A tyrosine sits on a loop at the edge of this binding site, beside a stretch rich in prolines and lysines. The target is a DUF488 domain-containing protein from Methanobacterium, possibly a single domain of it, and the binder is an 86-residue minibinder. Every structure and binding effect here is computed, with no experimental measurement behind it.

Target: MNQQVFTIGHSNHLFRAFLELIHKNNINMVVDVRTSPYSKYSPHFNKKPLMKTLEESEIDYVYLGNKIGGKPRDKKFYHEDQLQYHLLEKDEKYQKGLQELVELIPNNTLVLMCSEENPYHCHRHHLISQSLLKKGYSITHIRGNGTLEKVANDYQARLF

Starting binder: MEKIRNLTPEEFAEQVVEVFKWGDIPVDDLGAAQKEAQEAIDRMKEYFDAPDIKSPEFKAALEKAMKEDPDLSPEAYEMLKKIFLQ

A model of the two together, with the target as the first chain:
């Protein structure tokens, strides 16, 4: 059973640089958590080209951004145009997507991918990672320079 | 990685549809939409070897991809037709 889950932002990496970060950490599955799996400026990370290129590198691709993405359309999750993660976390679609993610973990070394390089500005840290930490998983953010940042306790970090 | 992926007409057509689904294409201004679409295509060609957008193979693939995409807005559909299928 693998208790560790990685996260990464694709940013504007060349695909080879992205793949090196993936391989360095023995990741065999990319879980795309972008609500819109599209990048105007880095089109090699658009869903279909990305999925095919990962497949050629024997890395599985799973899209869950439709359920656990960071930009839901329903206004009920927002207060004054700011997404409220505690409301989204209670949502039935989010919980179903989270369960689908959890079911992948025992048989895979997976990375949650969104576009933003900085995890601390992204739902992958503030929503999905927090949900997984509550379930007892370990979370490690892969930074663009290859540095690994293990998440100890986001609740305490946010008190200041 | 230096390797440029060769896109089939079908794969390239799907990418062009994605531009109109997620890109900020001005669907009420043909000239502006043509310019934005060309910029997105030029950006794709930095990463992919893609078929000629004027080829019959691309045009057929594009028409199919447009008709099969349930999330493509009617306005984006009409603009795609104007730009690529005239």
């Amino acid at each position: 059973m693998n208790q560790q889950v990685f996260t990464i932002g694709h940013s504007n990496h060349l695909f080879r640089a992205f793949l090196e970060l993936i391989h360095k950490n023995n990741i065999n599955m990319v879980v795309d958590v972008r609500t819109s799996p599209y990048s105007k400026y880095s089109p090699h990370f658009n869903k279909k080209p990305l999925m095919k290129t990962l497949e050629e590198s024997e890395i599985d691709y799973v899209y869950l951004g439709n359920k656990i993405g960071g930009k839901p359309r329903d206004k009920k999750f927002y207060h004054e145009d700011q997404l409220q993660y505690h409301l989204l976390e209670k949502d039935e679609k989010y919980q179903k997507g989270l369960q689908e993610l959890v079911e992948l973990i025992p048989n895979n070394t997976l990375v949650l991918m969104c576009s933003e390089e900085n995890p601390y500005h992204c739902h992958r840290h503030h929503l999905i990672s927090q949900s997984l930490l509550k379930k007892g998983y370990s979370i490690t953010h892969i930074r663009g320079n290859g540095t690994l940042e293990k998440v100890a306790n986001d609740y305490q970090a946010r008190l200041f | 990685m230096e390797k440029i992926r060769n896109l089939t007409p079908e794969e390239f057509a799907e990418q062009v549809v994605e531009v109109f689904k997620w890109g900020d294409i001005p669907v009420d201004d043909l000239g502006a939409a043509q310019k934005e679409a060309q910029e997105a295509i030029d950006r794709m060609k930095e990463y992919f070897d893609a078929p000629d957008i004027k080829s019959p193979e691309f045009k057929a693939a594009l028409e199919k991809a447009m008709k099969e995409d349930p999330d493509l807005s009617p306005e984006a559909y009409e603009m795609l037709k104007k730009i690529f299928l005239q």

Each step substitutes binder residues in the working design, the best so far, and is judged against it.

Q: Glu14 forms a salt bridge with the target's Lys48, and Tyr47 rests on the target's Pro43 and His44. What happens with histidine in place of Glu14 and methionine in place of Tyr47?

A: Predicted binding is reduced, and no reliable pose emerges. Losing either the charge pair or the aromatic ring could be responsible.

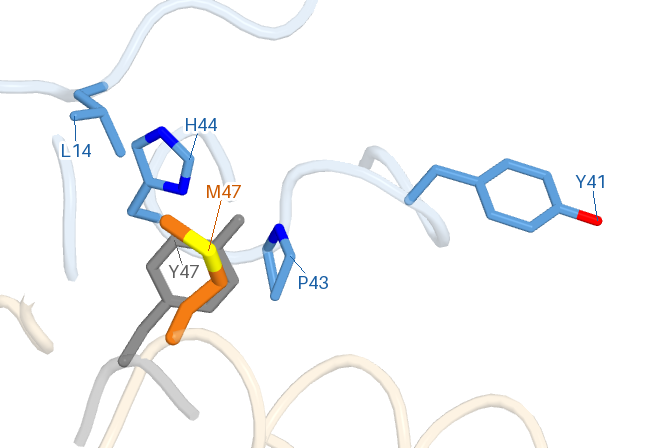
Methionine in place of Tyr47 near the target's Pro43 and His44, with the old side chain gray, the new orange and target residues blue. Only one of the repeated predictions is pictured each time, with dashes for its possible hydrogen bonds; only those that persist from model to model count as bonds in the text.

Q: Arg5 touches the target's Lys52 and pairs with its Glu56, Glu11 pairs with that lysine, and Gly23 grazes the target's Tyr38. What about glutamate in place of Arg5, tryptophan in place of Glu11 and methionine in place of Gly23?

A: Together they reduce predicted binding and leave the pose uncertain. Both salt bridges lose the charge they need, a plausible cause.

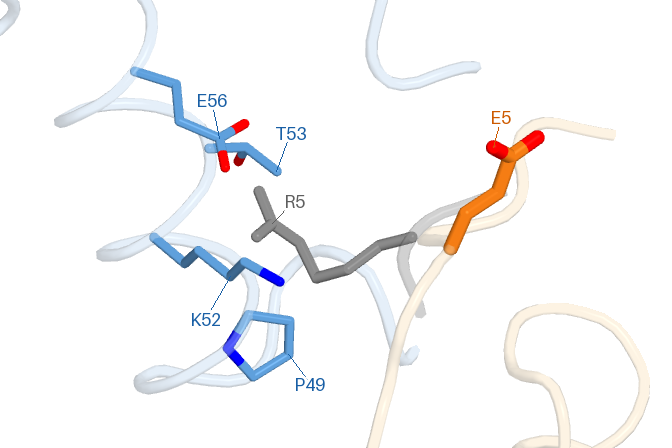
Glutamate in place of Arg5, with the target's Lys52 and Glu56.

Q: What does arginine in place of Glu11, the partner of the target's Lys52, do alone?

A: Predicted binding is sharply reduced, with no dependable pose. A positive charge facing lysine probably turns attraction into repulsion.

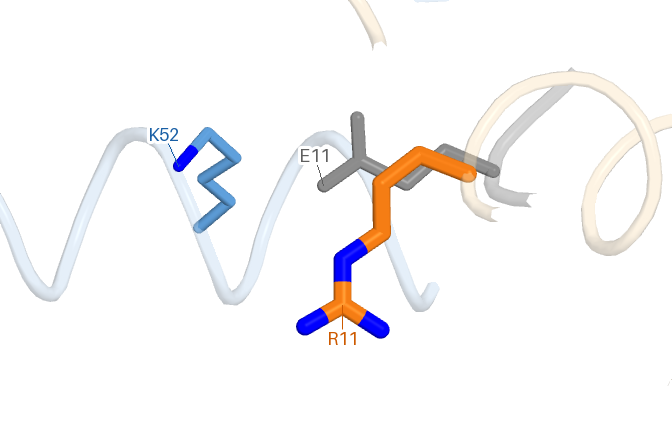
Arginine in place of Glu11, with the target's Lys52.

Q: Suppose we put glycine in place of Glu14, which pairs with the target's Lys48, and arginine in place of Gly23, beside its Tyr38?

A: Predicted binding is greatly reduced, and the binder cannot be placed with confidence. Glycine removes the salt bridge and may loosen the first helix, while arginine may crowd the target.

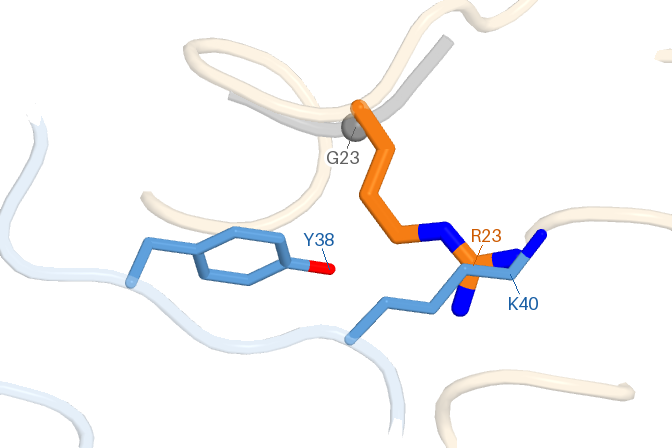
Arginine in place of Gly23, overlaid on the earlier pose, with the target's Tyr38 and Lys40.

Q: Gln15 hydrogen-bonds to the target's Asn46 and lies against its Pro49, while Asp49 has no lasting contact. What follows from methionine in place of Gln15 and asparagine in place of Asp49?

A: Predicted binding is improved, and both are carried forward. Met15 gives up the hydrogen bond but keeps the proline contact, and Asn49 stays clear of the target. The binder's Arg5 gains a hydrogen bond to the target's Pro49 backbone. A less polar side chain may suit the proline ring, though neither substitution is isolated.

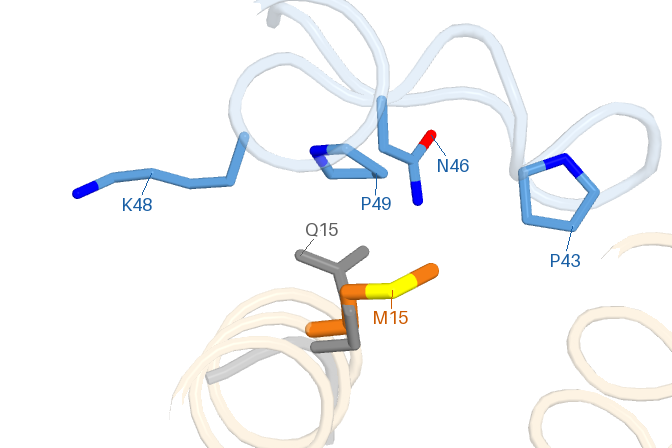
Methionine in place of Gln15, with the target's Asn46 and Pro49.

Q: Ile4 nestles against the target's Phe15 and His44, and Glu11 still pairs with its Lys52. How do tyrosine in place of Ile4 and arginine in place of Glu11 fare?

A: They reduce predicted binding, and the pose is unresolved. The charge reversal, already costly alone, may be explanation enough.

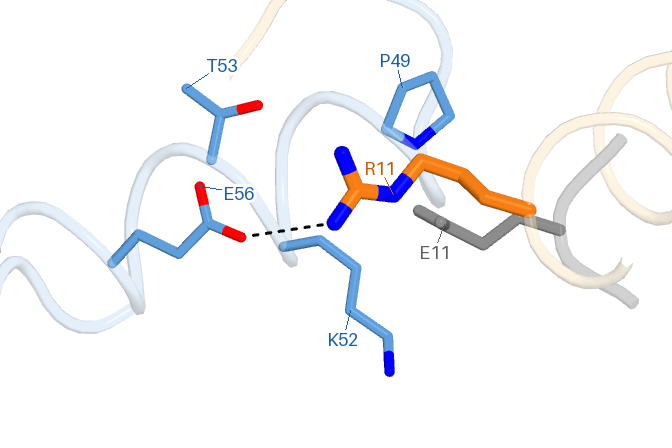
Arginine in place of Glu11, with the target's Pro49, Lys52 and Glu56.

Q: And valine in place of Ile4, a shorter side chain facing the target's Phe15 and His44?

A: Predicted binding is essentially unchanged, so isoleucine stays. Val4 makes no lasting contact, while the binder's Glu39 gains a salt bridge to the target's Lys40. The isoleucine contacts seem dispensable, or their loss is offset.

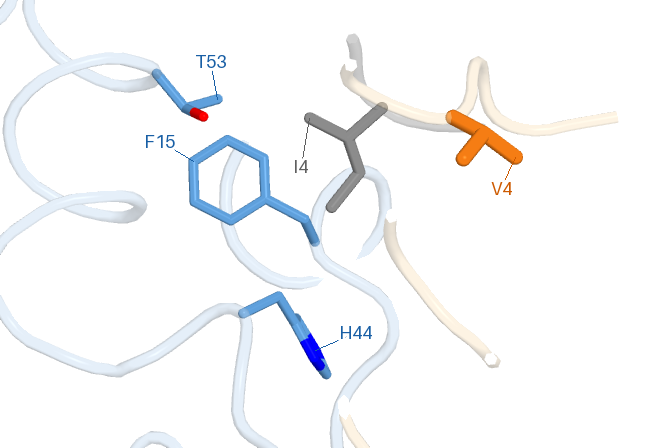
Valine in place of Ile4, with the target's Phe15, His44 and Thr53.

Q: Glu18 only brushes the target's Tyr38. What comes of glutamine in place of Glu18?

A: Predicted binding is greatly reduced, and no trustworthy pose remains. So light a contact does not explain this. Since the shape hardly changes, the negative charge may matter near the target's lysines.

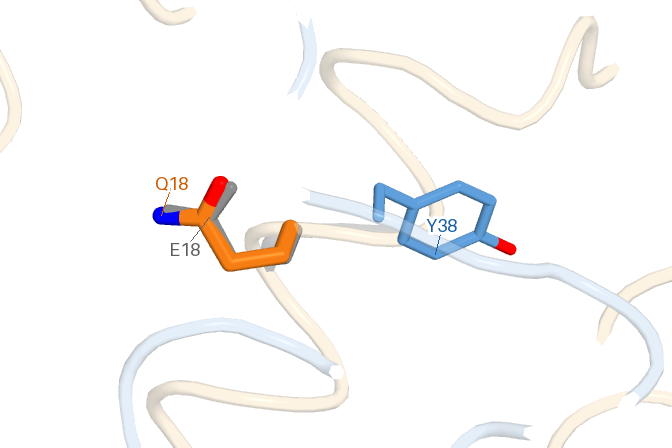
Glutamine in place of Glu18, overlaid on the earlier pose, with the target's Tyr38.

Q: Glu14 pairs with the target's Lys48, Met15 covers its Pro49, and Arg43 lies along its Tyr41 and Pro43. What about methionine in place of Glu14, leucine in place of Met15 and glutamate in place of Arg43?

A: This combination sharply reduces predicted binding, with no clear placement. Losing Glu14 is again a suspect, but the others may contribute.

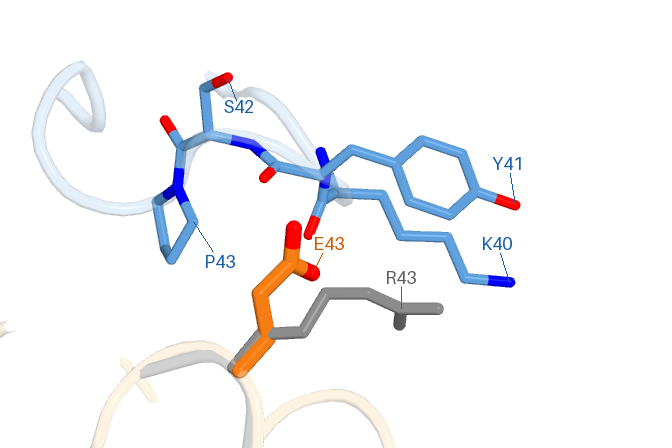
Glutamate in place of Arg43, overlaid on the earlier pose, with the target's Lys40, Tyr41 and Pro43.

Q: What does methionine in place of Ile4 do at the target's Phe15 and His44?

A: It leaves predicted binding about the same and is not kept. Like valine, Met4 holds no lasting contact, again suggesting that this contact is optional.

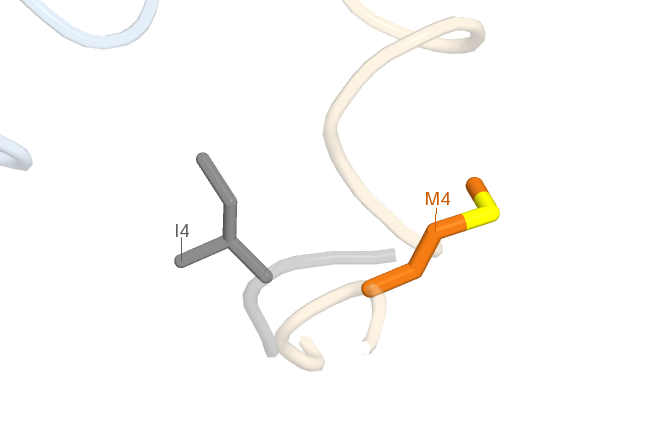
Methionine in place of Ile4, with the old binder overlaid on the new pose and no target residue near enough to draw.

Q: Glu18 skims the target's Tyr38, and Phe48 leans on its His44 and Pro49. What happens with lysine in place of Glu18 and asparagine in place of Phe48?

A: Predicted binding is much reduced, and the pose is in doubt. Neutralizing Glu18 is already costly, so reversing its charge probably is too, and losing the aromatic ring may add to that.

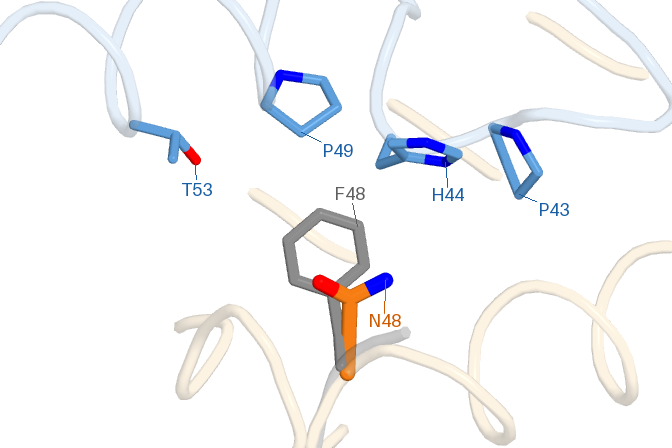
Asparagine in place of Phe48, overlaid on the earlier pose, with the target's His44 and Pro49.

Q: Arg5 hydrogen-bonds to the target's Thr53 and Pro49 backbone, Met15 touches that proline, and Trp22 spans the target's Ser36, Pro37 and Tyr38. What about lysine in place of Arg5, leucine in place of Met15 and tyrosine in place of Trp22?

A: Predicted binding is reduced. Lys5 trades the hydrogen bonds for a salt bridge with the target's Glu56, and the binder's Ile4 loses its contacts. Leu15 and Tyr22 keep the same partners, perhaps fitting them less closely, but the contacts single out no cause.

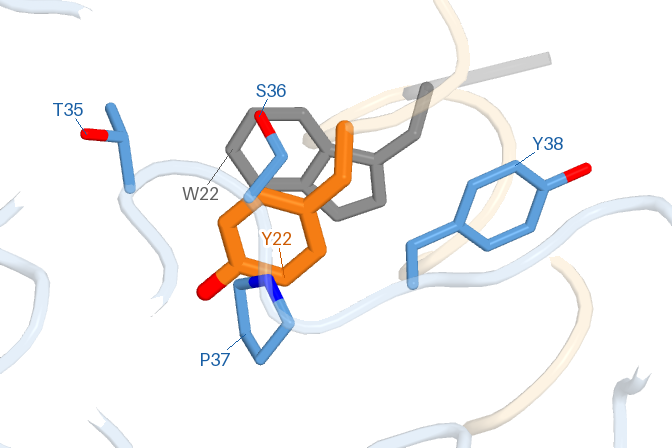
Tyrosine in place of Trp22, with the target's Ser36, Pro37 and Tyr38.

Q: Met15 sits on the target's Pro49. What does tyrosine in place of Met15 do?

A: It improves predicted binding and joins the working design. Tyr15 meets the target's Pro43 instead, the binder's Glu18 settles against the target's Tyr38, and Arg43 hydrogen-bonds to the target's Lys40 backbone. Aromatic rings often stack well on proline, which may explain the gain.

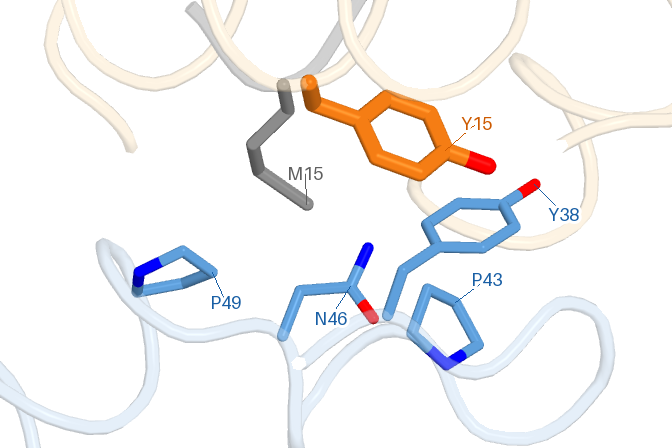
Tyrosine in place of Met15, with the target's Pro43, Asn46 and Pro49.

Q: Ile4 now touches the target's Phe15, His44 and Thr53, Tyr15 touches its Pro43, and Met66 has no lasting contact. What about leucine in place of Ile4, methionine in place of Tyr15 and isoleucine in place of Met66?

A: The result is reduced predicted binding. Leu4 loses the threonine, Met15 returns to the target's Pro49, and Ile66 stays off the interface. Undoing the previous gain probably contributes.

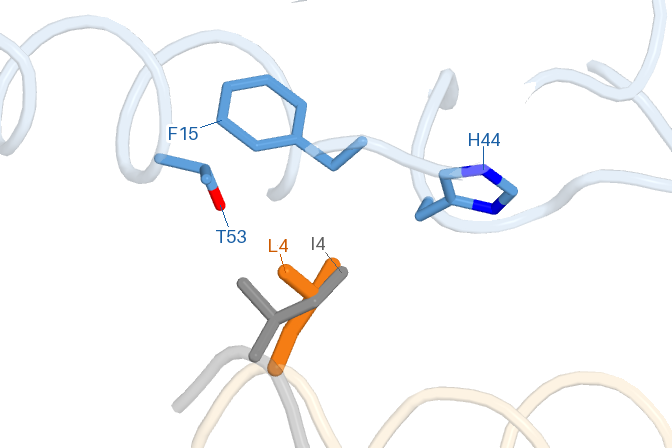
Leucine in place of Ile4, with the target's Phe15, His44 and Thr53.

Q: Arg5 touches the target's Lys52 and hydrogen-bonds to its Pro49 backbone and Thr53, while Tyr15 and Met44 both meet its Pro43. What follows from alanine in place of Arg5, methionine in place of Tyr15 and tyrosine in place of Met44?

A: Predicted binding is greatly improved, and all are carried forward. Tyr44 contacts the target's Pro43 and hydrogen-bonds to its Asn46, Met15 lies against the target's Lys48 and Pro49, and Ala5 scarcely reaches the target. The binder's Glu11 regains its salt bridge to the target's Lys52. Tyr44 may take over the stacking role of Tyr15, and removing arginine may ease repulsion from that lysine, but the credit cannot be divided.

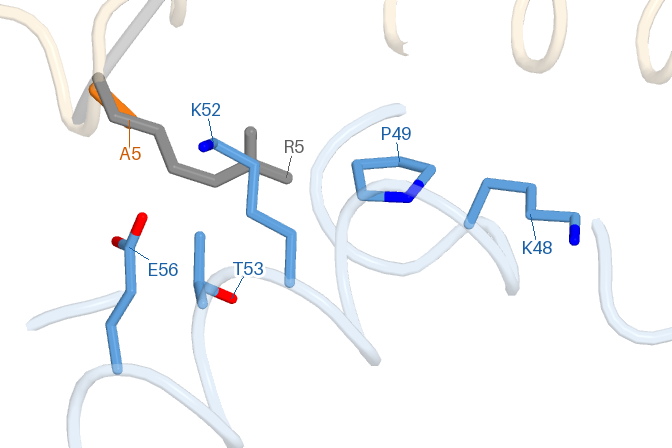
Alanine in place of Arg5, with the target's Pro49, Lys52, Thr53 and Glu56.

Q: Ile4 touches the target's Phe15, His44 and Thr53, and Gly23 grazes its Tyr38. What about tyrosine in place of Ile4 and alanine in place of Gly23?

A: Predicted binding is sharply reduced. Tyr4 adds a hydrogen bond to the target's Phe15 backbone and Ala23 presses on its Tyr38, but the binder's Glu18 and Trp22 lose the target's Lys47. Extra bulk at either position may shift the binder.

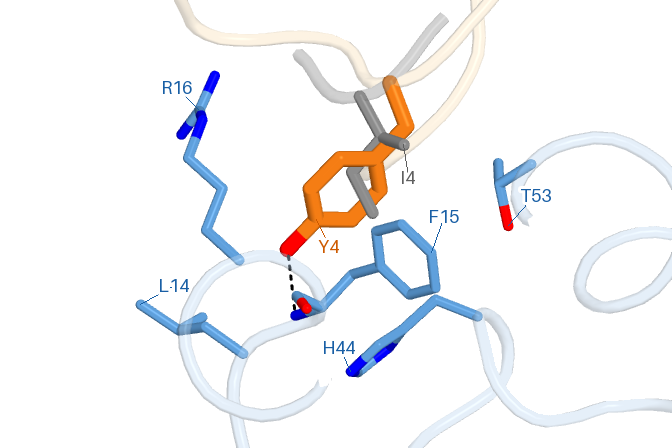
Tyrosine in place of Ile4, with the target's Phe15, His44 and Thr53.

The best design overall differs from the start at Ala5, Met15, Tyr44 and Asn49. Its modelled interface is confident, and its predicted binding is greatly improved.

Final binder: MEKIANLTPEEFAEMVVEVFKWGDIPVDDLGAAQKEAQEAIDRYKEYFNAPDIKSPEFKAALEKAMKEDPDLSPEAYEMLKKIFLQ

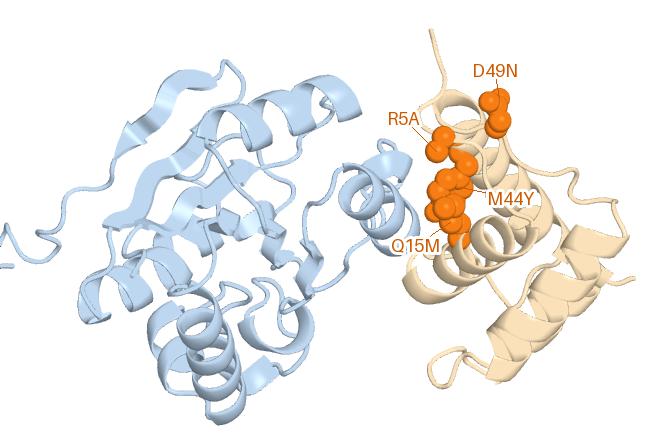
The final complex, target pale blue and binder pale orange, with side chains that differ from the start as orange spheres.

What does this target want? The predictions favor glutamates facing its lysines: the binder's Glu11 at Lys52, Glu14 at Lys48, and Glu18 against Lys47 and Lys48. Single substitutions support Glu11 and Glu18, while the case for Glu14 rests on combinations.

They also favor aromatic and nonpolar cover for the target's Pro43, His44 and Pro49, supplied by the binder's Tyr44, Tyr47, Phe48 and Met15, with Trp22 over the target's Pro37 and Tyr38. Binder position 15 does better with tyrosine when position 44 is methionine, yet the best design has the reverse arrangement. Position 4 tolerates valine or methionine, and position 5 can be small.

The predictions argue against a positive charge at binder position 11, against losing the acid at 18 and, less certainly, against tyrosine at 4 or anything larger than glycine at 23.